Researcher: A tyrosine sits on a helix of our target, a DUF3822 family protein from Saprospiraceae bacterium, with hydrophobic and charged neighbours and strands nearby.

The target sequence, possibly a single domain, is: MAILISNQDVNSRRVEISTHRKFHTEDWVVSLTKKYQWSADSKEQRMYPLYPNEIEISRQYGNRFIRFAIAKSDYNGLPANGDTIFHISEKCKEFCSSELCIDQTCVYAFISNQQLVLQVHRLSEVIFVNVFQFQDEIELLYFIQLAYRLNGLDQNLDRLVLCGSVADDSKIAQTCKIYFKKVQVNFTLE

The starting 64-residue minibinder is: MKVYNFFTYEEEGERFLVLVDEDGYPIHAVKIKDIFEYMRERGIKNWEDAIDTLEEFFEYIEEQ

Folding the sequences together gives this model.
């Protein structure tokens, strides 16, 4: 069963925050599991336990890899046998979409568990993924700015969208707004 | 040097920033604490200035 997650569907849909629950969409199922890992190498050691009643799903985005664990019961309940299940961090655009990002480059920063996942979106596709561990908002800001600089992005022109464990009034969001002209917080995950 | 991407990793309690080339091969690995110590020693408080001097920082650590 699939749940379409969008602003237009908010009255009829809910985002489930659980390692063992799923959301039903018309196009895909999103897992909010905390058992996930982005990495630069598909052979990196798993940083979470994988139990016998769980399966691991993995996917490649350029030179980065995402892996996450879900319950087998959730996987077996999918109409497409899990081919359409994604981790929420892969779907920052769909959760955090802005009409201002249509036909433009936008940077989505998914922030959870002291991990920053940066995704550059062009024409509705993730064209670049980068992952960082950070200790505080100062390091977070530095890594975002470095990503802009090294990828030829402009802090005054290219929109930064913050997602995940970040609220609009948070220290993270307030710090980013000092240095980026176009910042929005579109989705807060507890 | 032409840096196309970067990532972080941790080894033995120390965090590193790794710069990679277009093919994804590492060209530099620096301790994250050394980056912020460099900024502190030079009085860099504006993050835009710090980013603009990133290449100067890497030249500095290569000369040390």
């Amino acid at each position: 069963m699939a749940i379409l997650i969008s602003n237009q569907d908010v009255n009829s849909r809910r985002v489930e925050i659980s390692t063992h629950r799923k959301f039903h969409t018309e196009d895909w199922v999103v897992s909010l599991t905390k058992k996930y890992q982005w990495s630069a190498d598909s052979k990196e050691q798993r940083m979470y336990p994988l139990y016998p009643n769980e399966i691991e799903i993995s996917r490649q985005y350029g030179n980065r890899f995402i892996r996450f664990a879900i319950a087998k019961s959730d996987y077996n309940g999918l109409p497409a046998n899990g081919d359409t299940i994604f981790h929420i961090s892969e779907k920052c655009k769909e959760f955090c979409s802005s009409e201002l990002c249509i036909d433009q480059t936008c940077v989505y920063a998914f922030i959870s568990n002291q991990q920053l996942v940066l995704q550059v979106h062009r024409l509705s596709e993730v064209i670049f993924v980068n992952v960082f561990q950070f200790q505080d908002e100062i390091e977070l800001l530095y890594f975002i700015q470095l990503a802009y600089r090294l990828n030829g992005l402009d802090q005054n022109l290219d929109r930064l969208v913050l997602c995940g464990s970040v609220a609009d009034d948070s220290k993270i969001a307030q710090t980013c707004k000092i240095y980026f002209k176009k910042v929005q917080v579109n989705f807060t995950l507890e | 040097m032409k840096v196309y991407n970067f990532f972080t990793y941790e080894e033995e309690g120390e965090r590193f920033l790794v710069l990679v080339d277009e093919d994804g091969y590492p060209i530099h690995a620096v301790k994250i604490k050394d980056i912020f110590e460099y900024m502190r020693e030079r009085g860099i408080k504006n993050w835009e200035d710090a980013i603009d001097t990133l290449e100067e920082f890497f030249e500095y650590i290569e000369e040390q």

Modeller: Every structure and binding outcome here is a prediction; nothing is measured. Mutations are all in the binder, and residues numbered above 100 are the target's, including that tyrosine, Tyr142. Each variant is compared with the parent sequence, the best so far. The starting binder has no reliable docked position.

Researcher: Does the variant with Asn5Arg in the first strand and Ile51Phe in the second helix hold the target more tightly?

Modeller: Seemingly not; its predicted grip loosens. Both side chains grow and one gains a charge, but neither design docks convincingly, so contacts cannot say why.

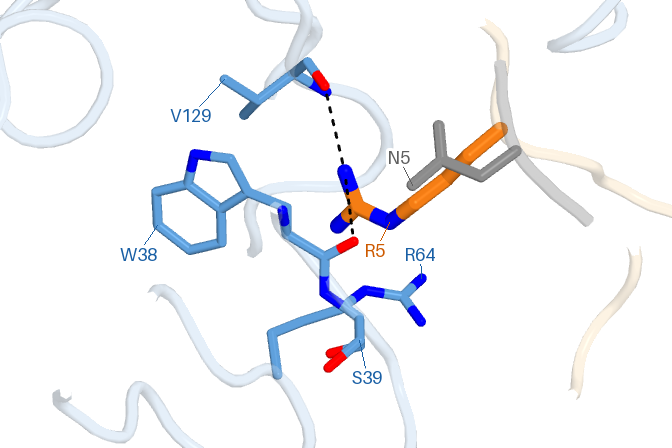
Asn5Arg near target Trp38, Arg64 and Val129, with the old side chain gray, the new one orange and target residues blue. These views use one predicted model apiece and draw its polar contacts as dashes; the text follows the consensus of the predictions, so the two can differ.

Researcher: Compare the parent sequence with Val3Ala, in the opening loop, plus Phe36Leu, in the first helix. Which binds more tightly?

Modeller: Neither; the predictions look equivalent. Trimming these hydrophobic side chains leaves the placement unresolved.

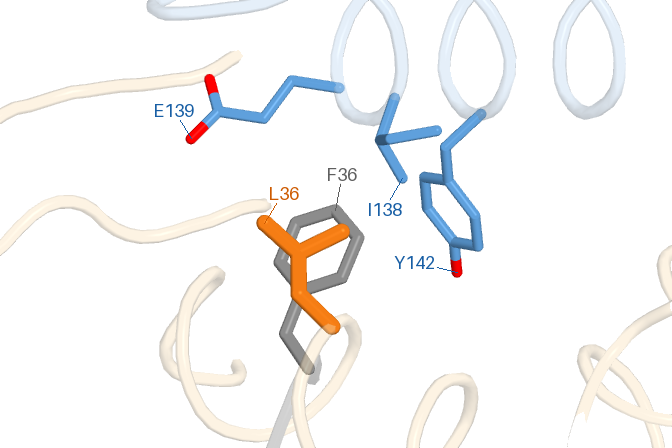
Phe36Leu near target Ile138, Glu139 and Tyr142.

Researcher: Do Tyr4Phe and Asn5Gln, in the first strand, improve or worsen binding?

Modeller: The pair is predicted to be neutral. Removing a hydroxyl and lengthening an amide are modest changes, and no dependable interface appears.

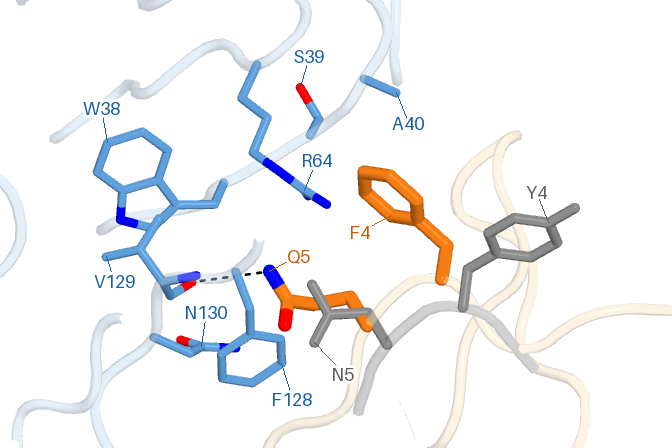
Tyr4Phe and Asn5Gln near target Trp38, Phe128 and Asn130.

Researcher: With Leu17Ile in the second strand and Phe36His, is binding tighter or looser?

Modeller: Neither; it is expected to bind about as well. One side chain branches differently and the other becomes more polar, but docking stays uncertain.

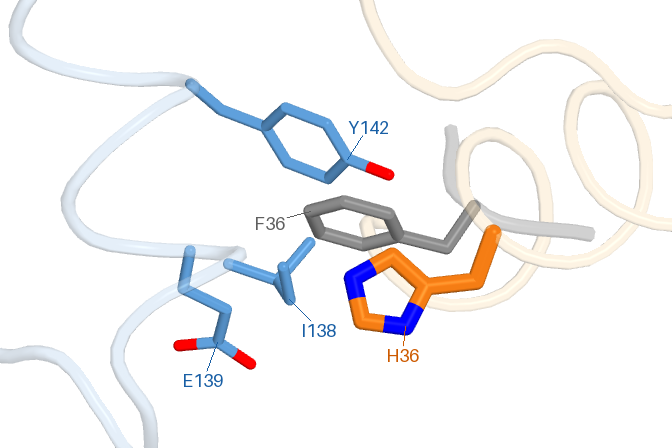
Phe36His near target Ile138, Glu139 and Tyr142.

Researcher: Do the strand mutations Phe7Leu and Arg15Lys strengthen the hold?

Modeller: Apparently not; the modelled hold weakens. An aromatic ring and a guanidinium group go, though without a trustworthy pose I cannot tie either to a lost contact.

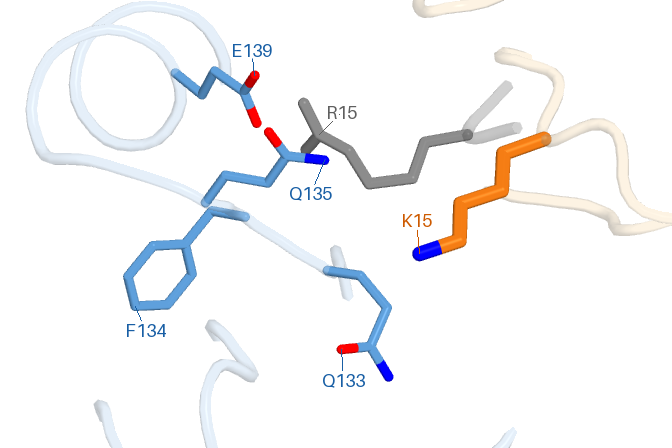
Arg15Lys near target Gln133, Gln135 and Glu139.

Researcher: Which binds better, the parent sequence or the variant with Glu48Gln in a loop and Leu54Gln in the second helix?

Modeller: They come out alike in the predictions. Neutral amides replace a charge and a hydrophobic group, and the binder still finds no definite position.

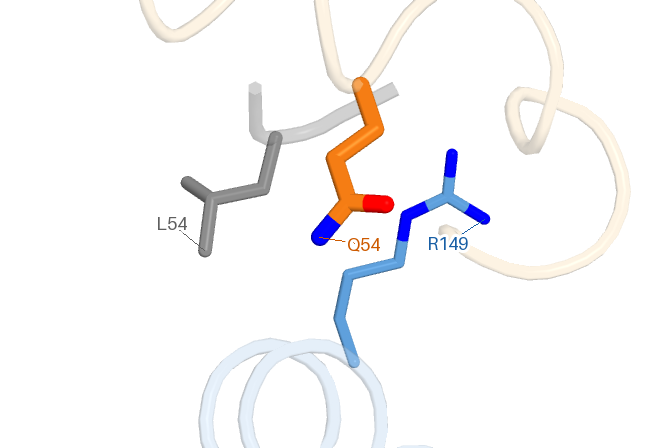
Leu54Gln near target Arg149.

Researcher: What do Ile35Phe, in the first helix, and Trp47Phe, in the loop between the helices, do to binding?

Modeller: They greatly improve predicted binding, and this variant becomes the parent sequence. The binder now docks convincingly: Phe35 rests against Tyr142, while Phe47 covers Ile138, Leu141 and Gln145. Flat, nonpolar rings plausibly suit this largely hydrophobic helix face, although I cannot divide the credit between them.

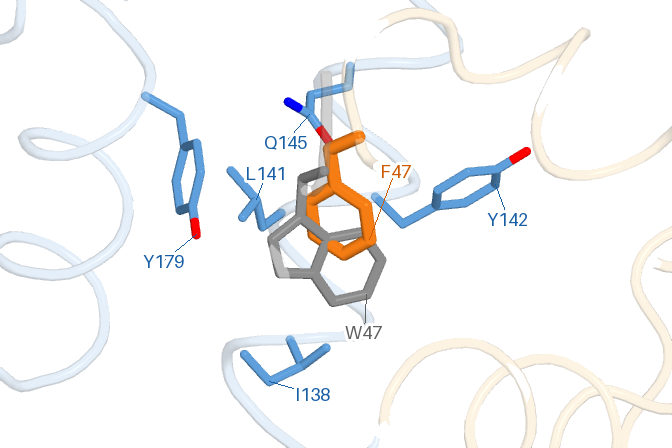
Trp47Phe beside target Ile138, Leu141, Tyr142 and Gln145.

Researcher: Does Phe6Leu, in the first strand, with Phe47Asn bind more tightly or more loosely?

Modeller: Far more loosely, by prediction. Phe6 nestles among Phe132, Phe143, Leu146, Ala147 and Leu150. Leucine keeps the backbone hydrogen bond to Asn130 but reaches only Phe132 and Leu146 in that pocket. Polar Asn47 makes no lasting contact, and the binder shifts. Losing hydrophobic coverage at either place could be responsible.

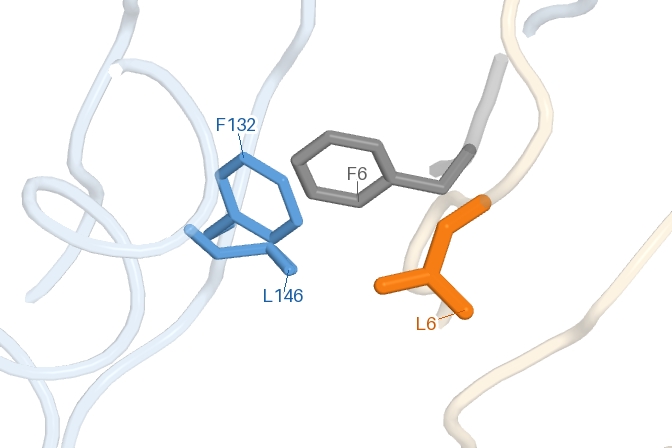
Phe6Leu beside target Phe132 and Leu146.

Researcher: Does the variant with Phe36Tyr and Leu54Tyr hold on more tightly?

Modeller: Seemingly not; its computed grip is much weaker. In the parent sequence, Phe36 lies against Ile138, Glu139 and Tyr142, and Leu54 also touches Tyr142. With the tyrosines, reliable docking disappears. Extra bulk or a buried hydroxyl may be hard to accommodate there.

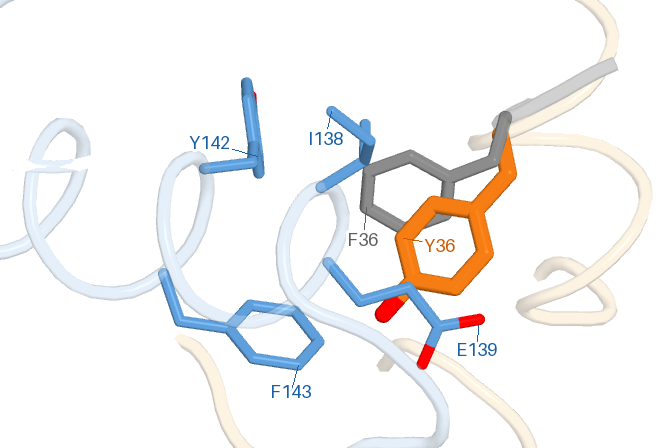
Phe36Tyr near target Ile138, Glu139, Tyr142 and Phe143.

Researcher: Set the strand mutations Thr8Ile and Arg15Tyr against the parent sequence. Which binds more tightly?

Modeller: The parent sequence is predicted to. Thr8 touches Phe132 and Phe143 and hydrogen-bonds to the Gln133 backbone; isoleucine, lacking a hydroxyl, keeps only Phe132. Arg15 hydrogen-bonds to Gln135 and forms a salt bridge with Glu139, whereas tyrosine merely leans on Gln133. The binder shifts, and Phe6 loses Phe143 and Ala147. This edge of the site seems to prefer the original polar partners.

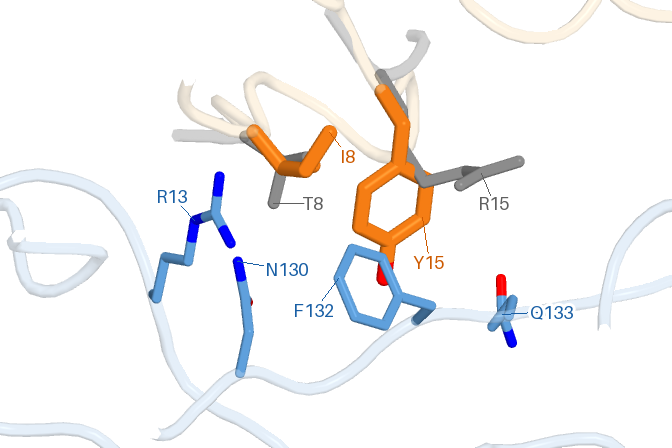
Thr8Ile and Arg15Tyr near target Asn130, Phe132 and Gln133.

Researcher: Do Phe6Tyr and Phe36Gln help or hurt?

Modeller: They hurt predicted binding badly, and the variant has no dependable pose. Tyr6 brings a hydroxyl to the ring that fills the nonpolar pocket, while Gln36 removes the ring against Ile138, Glu139 and Tyr142. Burying polar groups without partners is costly, which may apply to either.

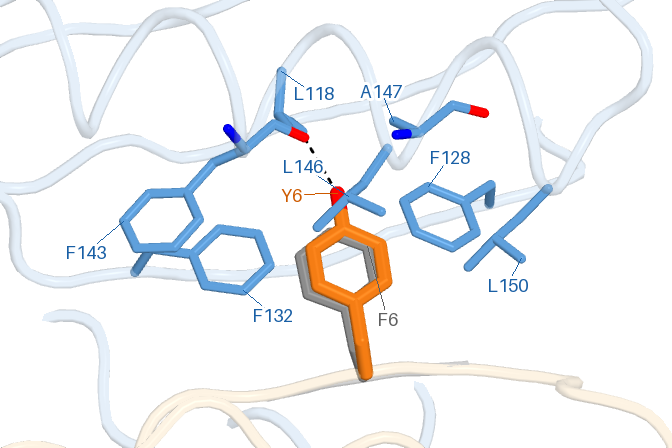
Phe6Tyr among target Phe132, Phe143, Leu146 and Leu150.

Researcher: Is binding tighter or looser with Lys2Glu in the opening loop and His28Tyr in the third strand?

Modeller: Tighter in the prediction, so both mutations carry forward. Neither position touches the target consistently, before or after. Elsewhere, Leu17 gains Tyr142 and Leu19 gains Leu146, while Ile51 loses Leu150 and Leu54 loses Tyr142. The effect may be indirect; the contacts do not really explain it.

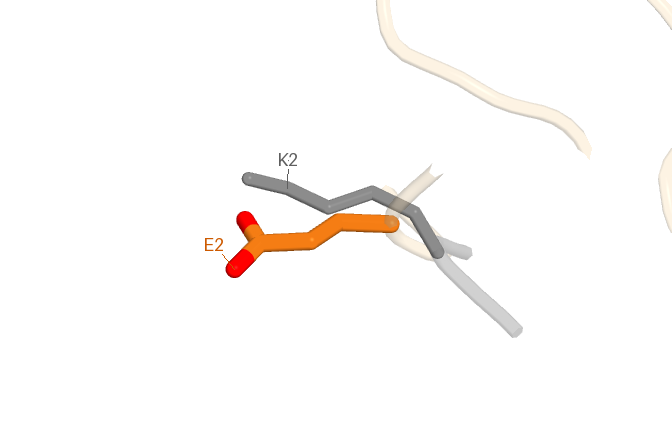
Lys2Glu, with no target residue close enough to show.

Researcher: Does Tyr4Val with Lys45Ile, in the loop between the helices, tighten the grip?

Modeller: Seemingly yes; the predicted grip tightens, and this is the new parent sequence. Position 4 only grazes Leu150 either way. Lys45 makes a backbone hydrogen bond to Tyr179, whereas Ile45 settles against Ile138, Leu141 and Tyr179. A branched hydrocarbon is a natural match for that patch, though the mutations are not separated and contacts also rearrange around Arg15 and Phe36.

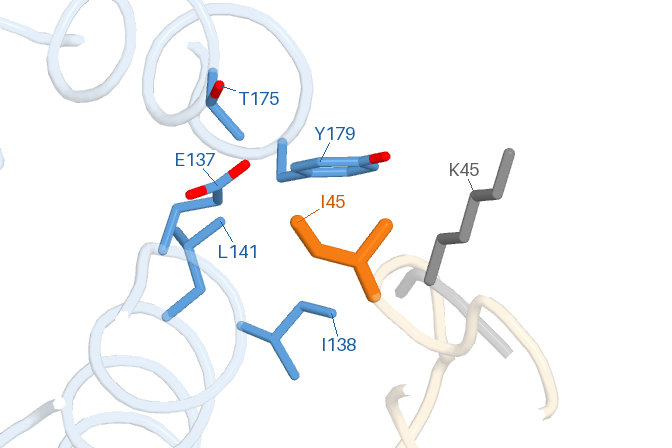
Lys45Ile beside target Ile138, Leu141 and Tyr179.

Researcher: Which binds more tightly, the parent sequence or the variant with Asn46Gly in that loop and Ala50Leu in the second helix?

Modeller: Neither; they are modelled as equivalent. Gly46 gives up asparagine's contact with Tyr179 and just brushes Gln145. Ala50 touches Tyr142 and Leu146, with a backbone hydrogen bond to Tyr142; leucine keeps only Leu146. The binder shifts, and new contacts, such as Ile32 with Phe143, may offset the losses.

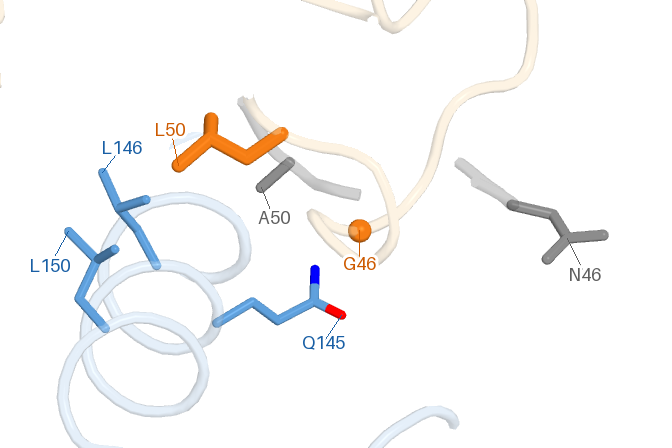
Asn46Gly and Ala50Leu near target Gln145, Leu146 and Leu150.

Researcher: Do Val3Ala and Phe35Tyr improve or worsen binding?

Modeller: Neither; the computed effect is neutral, so the parent sequence stays. Val3 rests on Leu150, which alanine scarcely reaches. Tyr35 keeps the ring contact with Tyr142 and adds a hydrogen bond to it. Having a partner may make this hydroxyl tolerable.

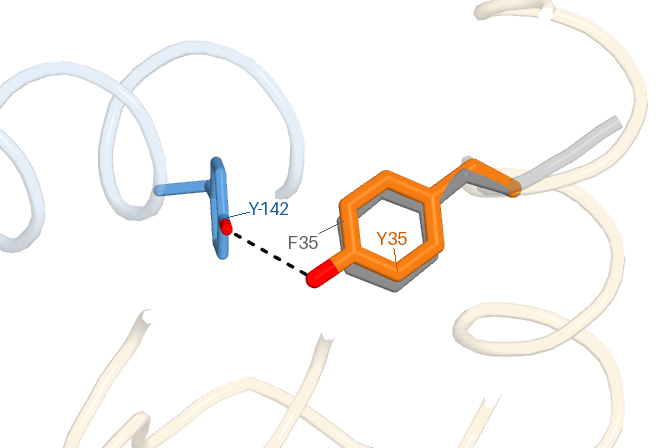
Phe35Tyr beside target Tyr142.

Researcher: With Ala50Leu and Tyr60Phe, both in the second helix, is the variant tighter or looser?

Modeller: Looser, according to the prediction. Position 60 has no persistent target contact either way. Leu50 touches Leu146 and Leu150 but loses Tyr142, hydrogen bond included. Phe35 also leaves Tyr142, and Met39 leaves Ile138. The larger side chain may disturb neighbouring packing, although the pairing with Asn46Gly suggests that need not be costly.

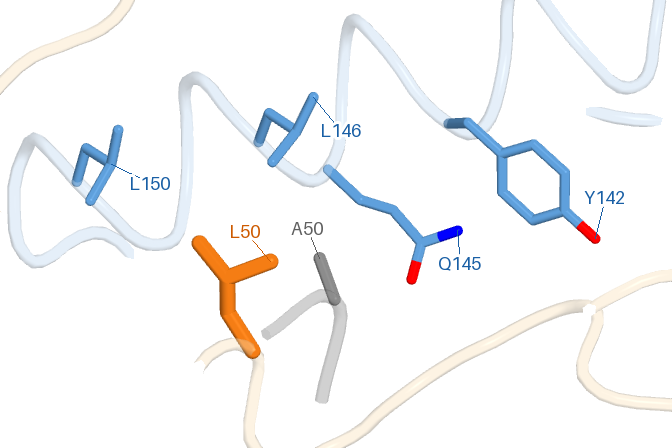
Ala50Leu beside target Tyr142, Leu146 and Leu150.

Researcher: Does Asn5Asp with Ala50Leu hold on more tightly?

Modeller: Seemingly not; the expected grip loosens sharply. Asn5 only skims Phe128 and Leu150, while Asp5 forms a salt bridge with the target's Arg64 and a hydrogen bond to Asn130. Leu50 touches Tyr142, Gln145 and Leu146 without the backbone hydrogen bond. Binder Arg40 loses Ile138 and its salt bridge with Glu139, and Met39 loses Ile138. The new polar contacts apparently fail to compensate.

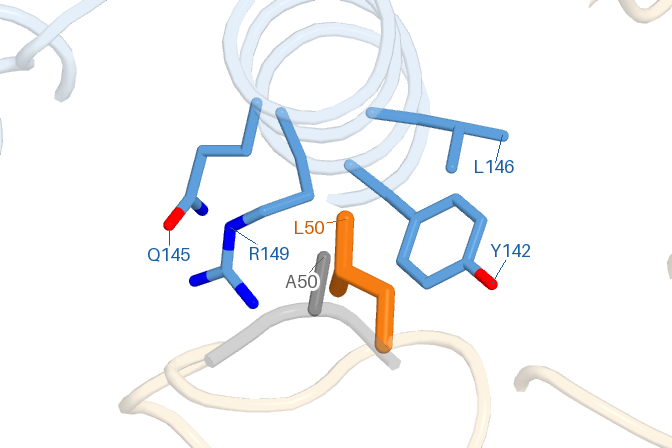
Ala50Leu beside target Tyr142, Gln145 and Leu146.

Researcher: Compare Asp49Glu, in the loop before the second helix, plus Ala50Leu with the parent sequence. Which binds better?

Modeller: The parent sequence, by prediction. Asp49 lies against Arg149 in a salt bridge. Glutamate has the same charge but makes no stable contact, so reach may matter. Leu50 again exchanges Tyr142 for Leu150, and either change could contribute.

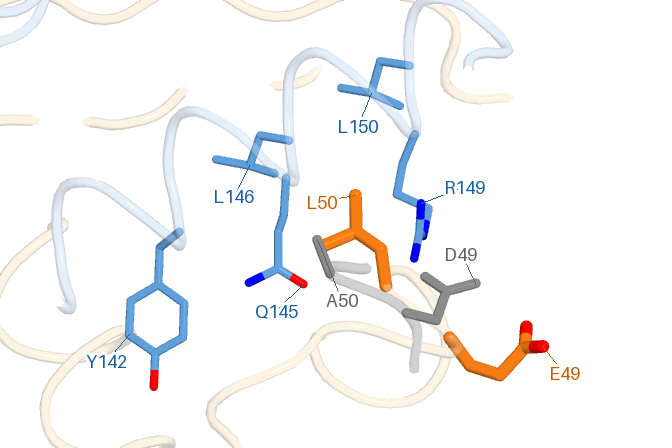
Asp49Glu and Ala50Leu near target Tyr142, Leu146 and Arg149.

Researcher: Which design is best overall?

Modeller: The one carrying Lys2Glu, Tyr4Val, His28Tyr, Ile35Phe, Lys45Ile and Trp47Phe. It has a well-defined modelled interface and is predicted to bind far better than the start.

Its sequence is: MEVVNFFTYEEEGERFLVLVDEDGYPIYAVKIKDFFEYMRERGIINFEDAIDTLEEFFEYIEEQ

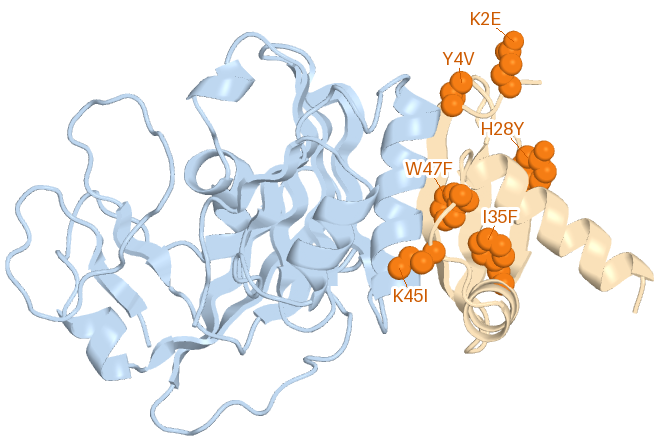
The final complex, with the target pale blue, the binder pale orange and side chains that differ from the start as orange spheres.

Researcher: What does this target want from a binder?

Modeller: The predictions favor broad hydrophobic coverage with polar partners at the edges. Binder Phe6 fills the pocket of Phe128, Phe132, Phe143, Leu146, Ala147 and Leu150. Rings at 35, 36 and 47 surround Tyr142, helped by Leu17, Met39 and a small Ala50 whose backbone hydrogen-bonds to it. Ile45 covers Ile138, Leu141 and Tyr179. Around these, Thr8 meets Phe132 and Phe143, Arg15 bonds to the Gln133 backbone, Arg40 pairs with Asp136 and Glu139, and Asp49 pairs with Arg149.

They disfavor shrinking the ring at 6, adding polarity at 6, 36 or 47 once the binder is docked, replacing the polar pair at 8 and 15, and lengthening Asp49. Tyrosine looks tolerable at 35, while leucine at 50 is never part of a predicted gain. Because the mutations come in pairs, each single-position preference remains an inference.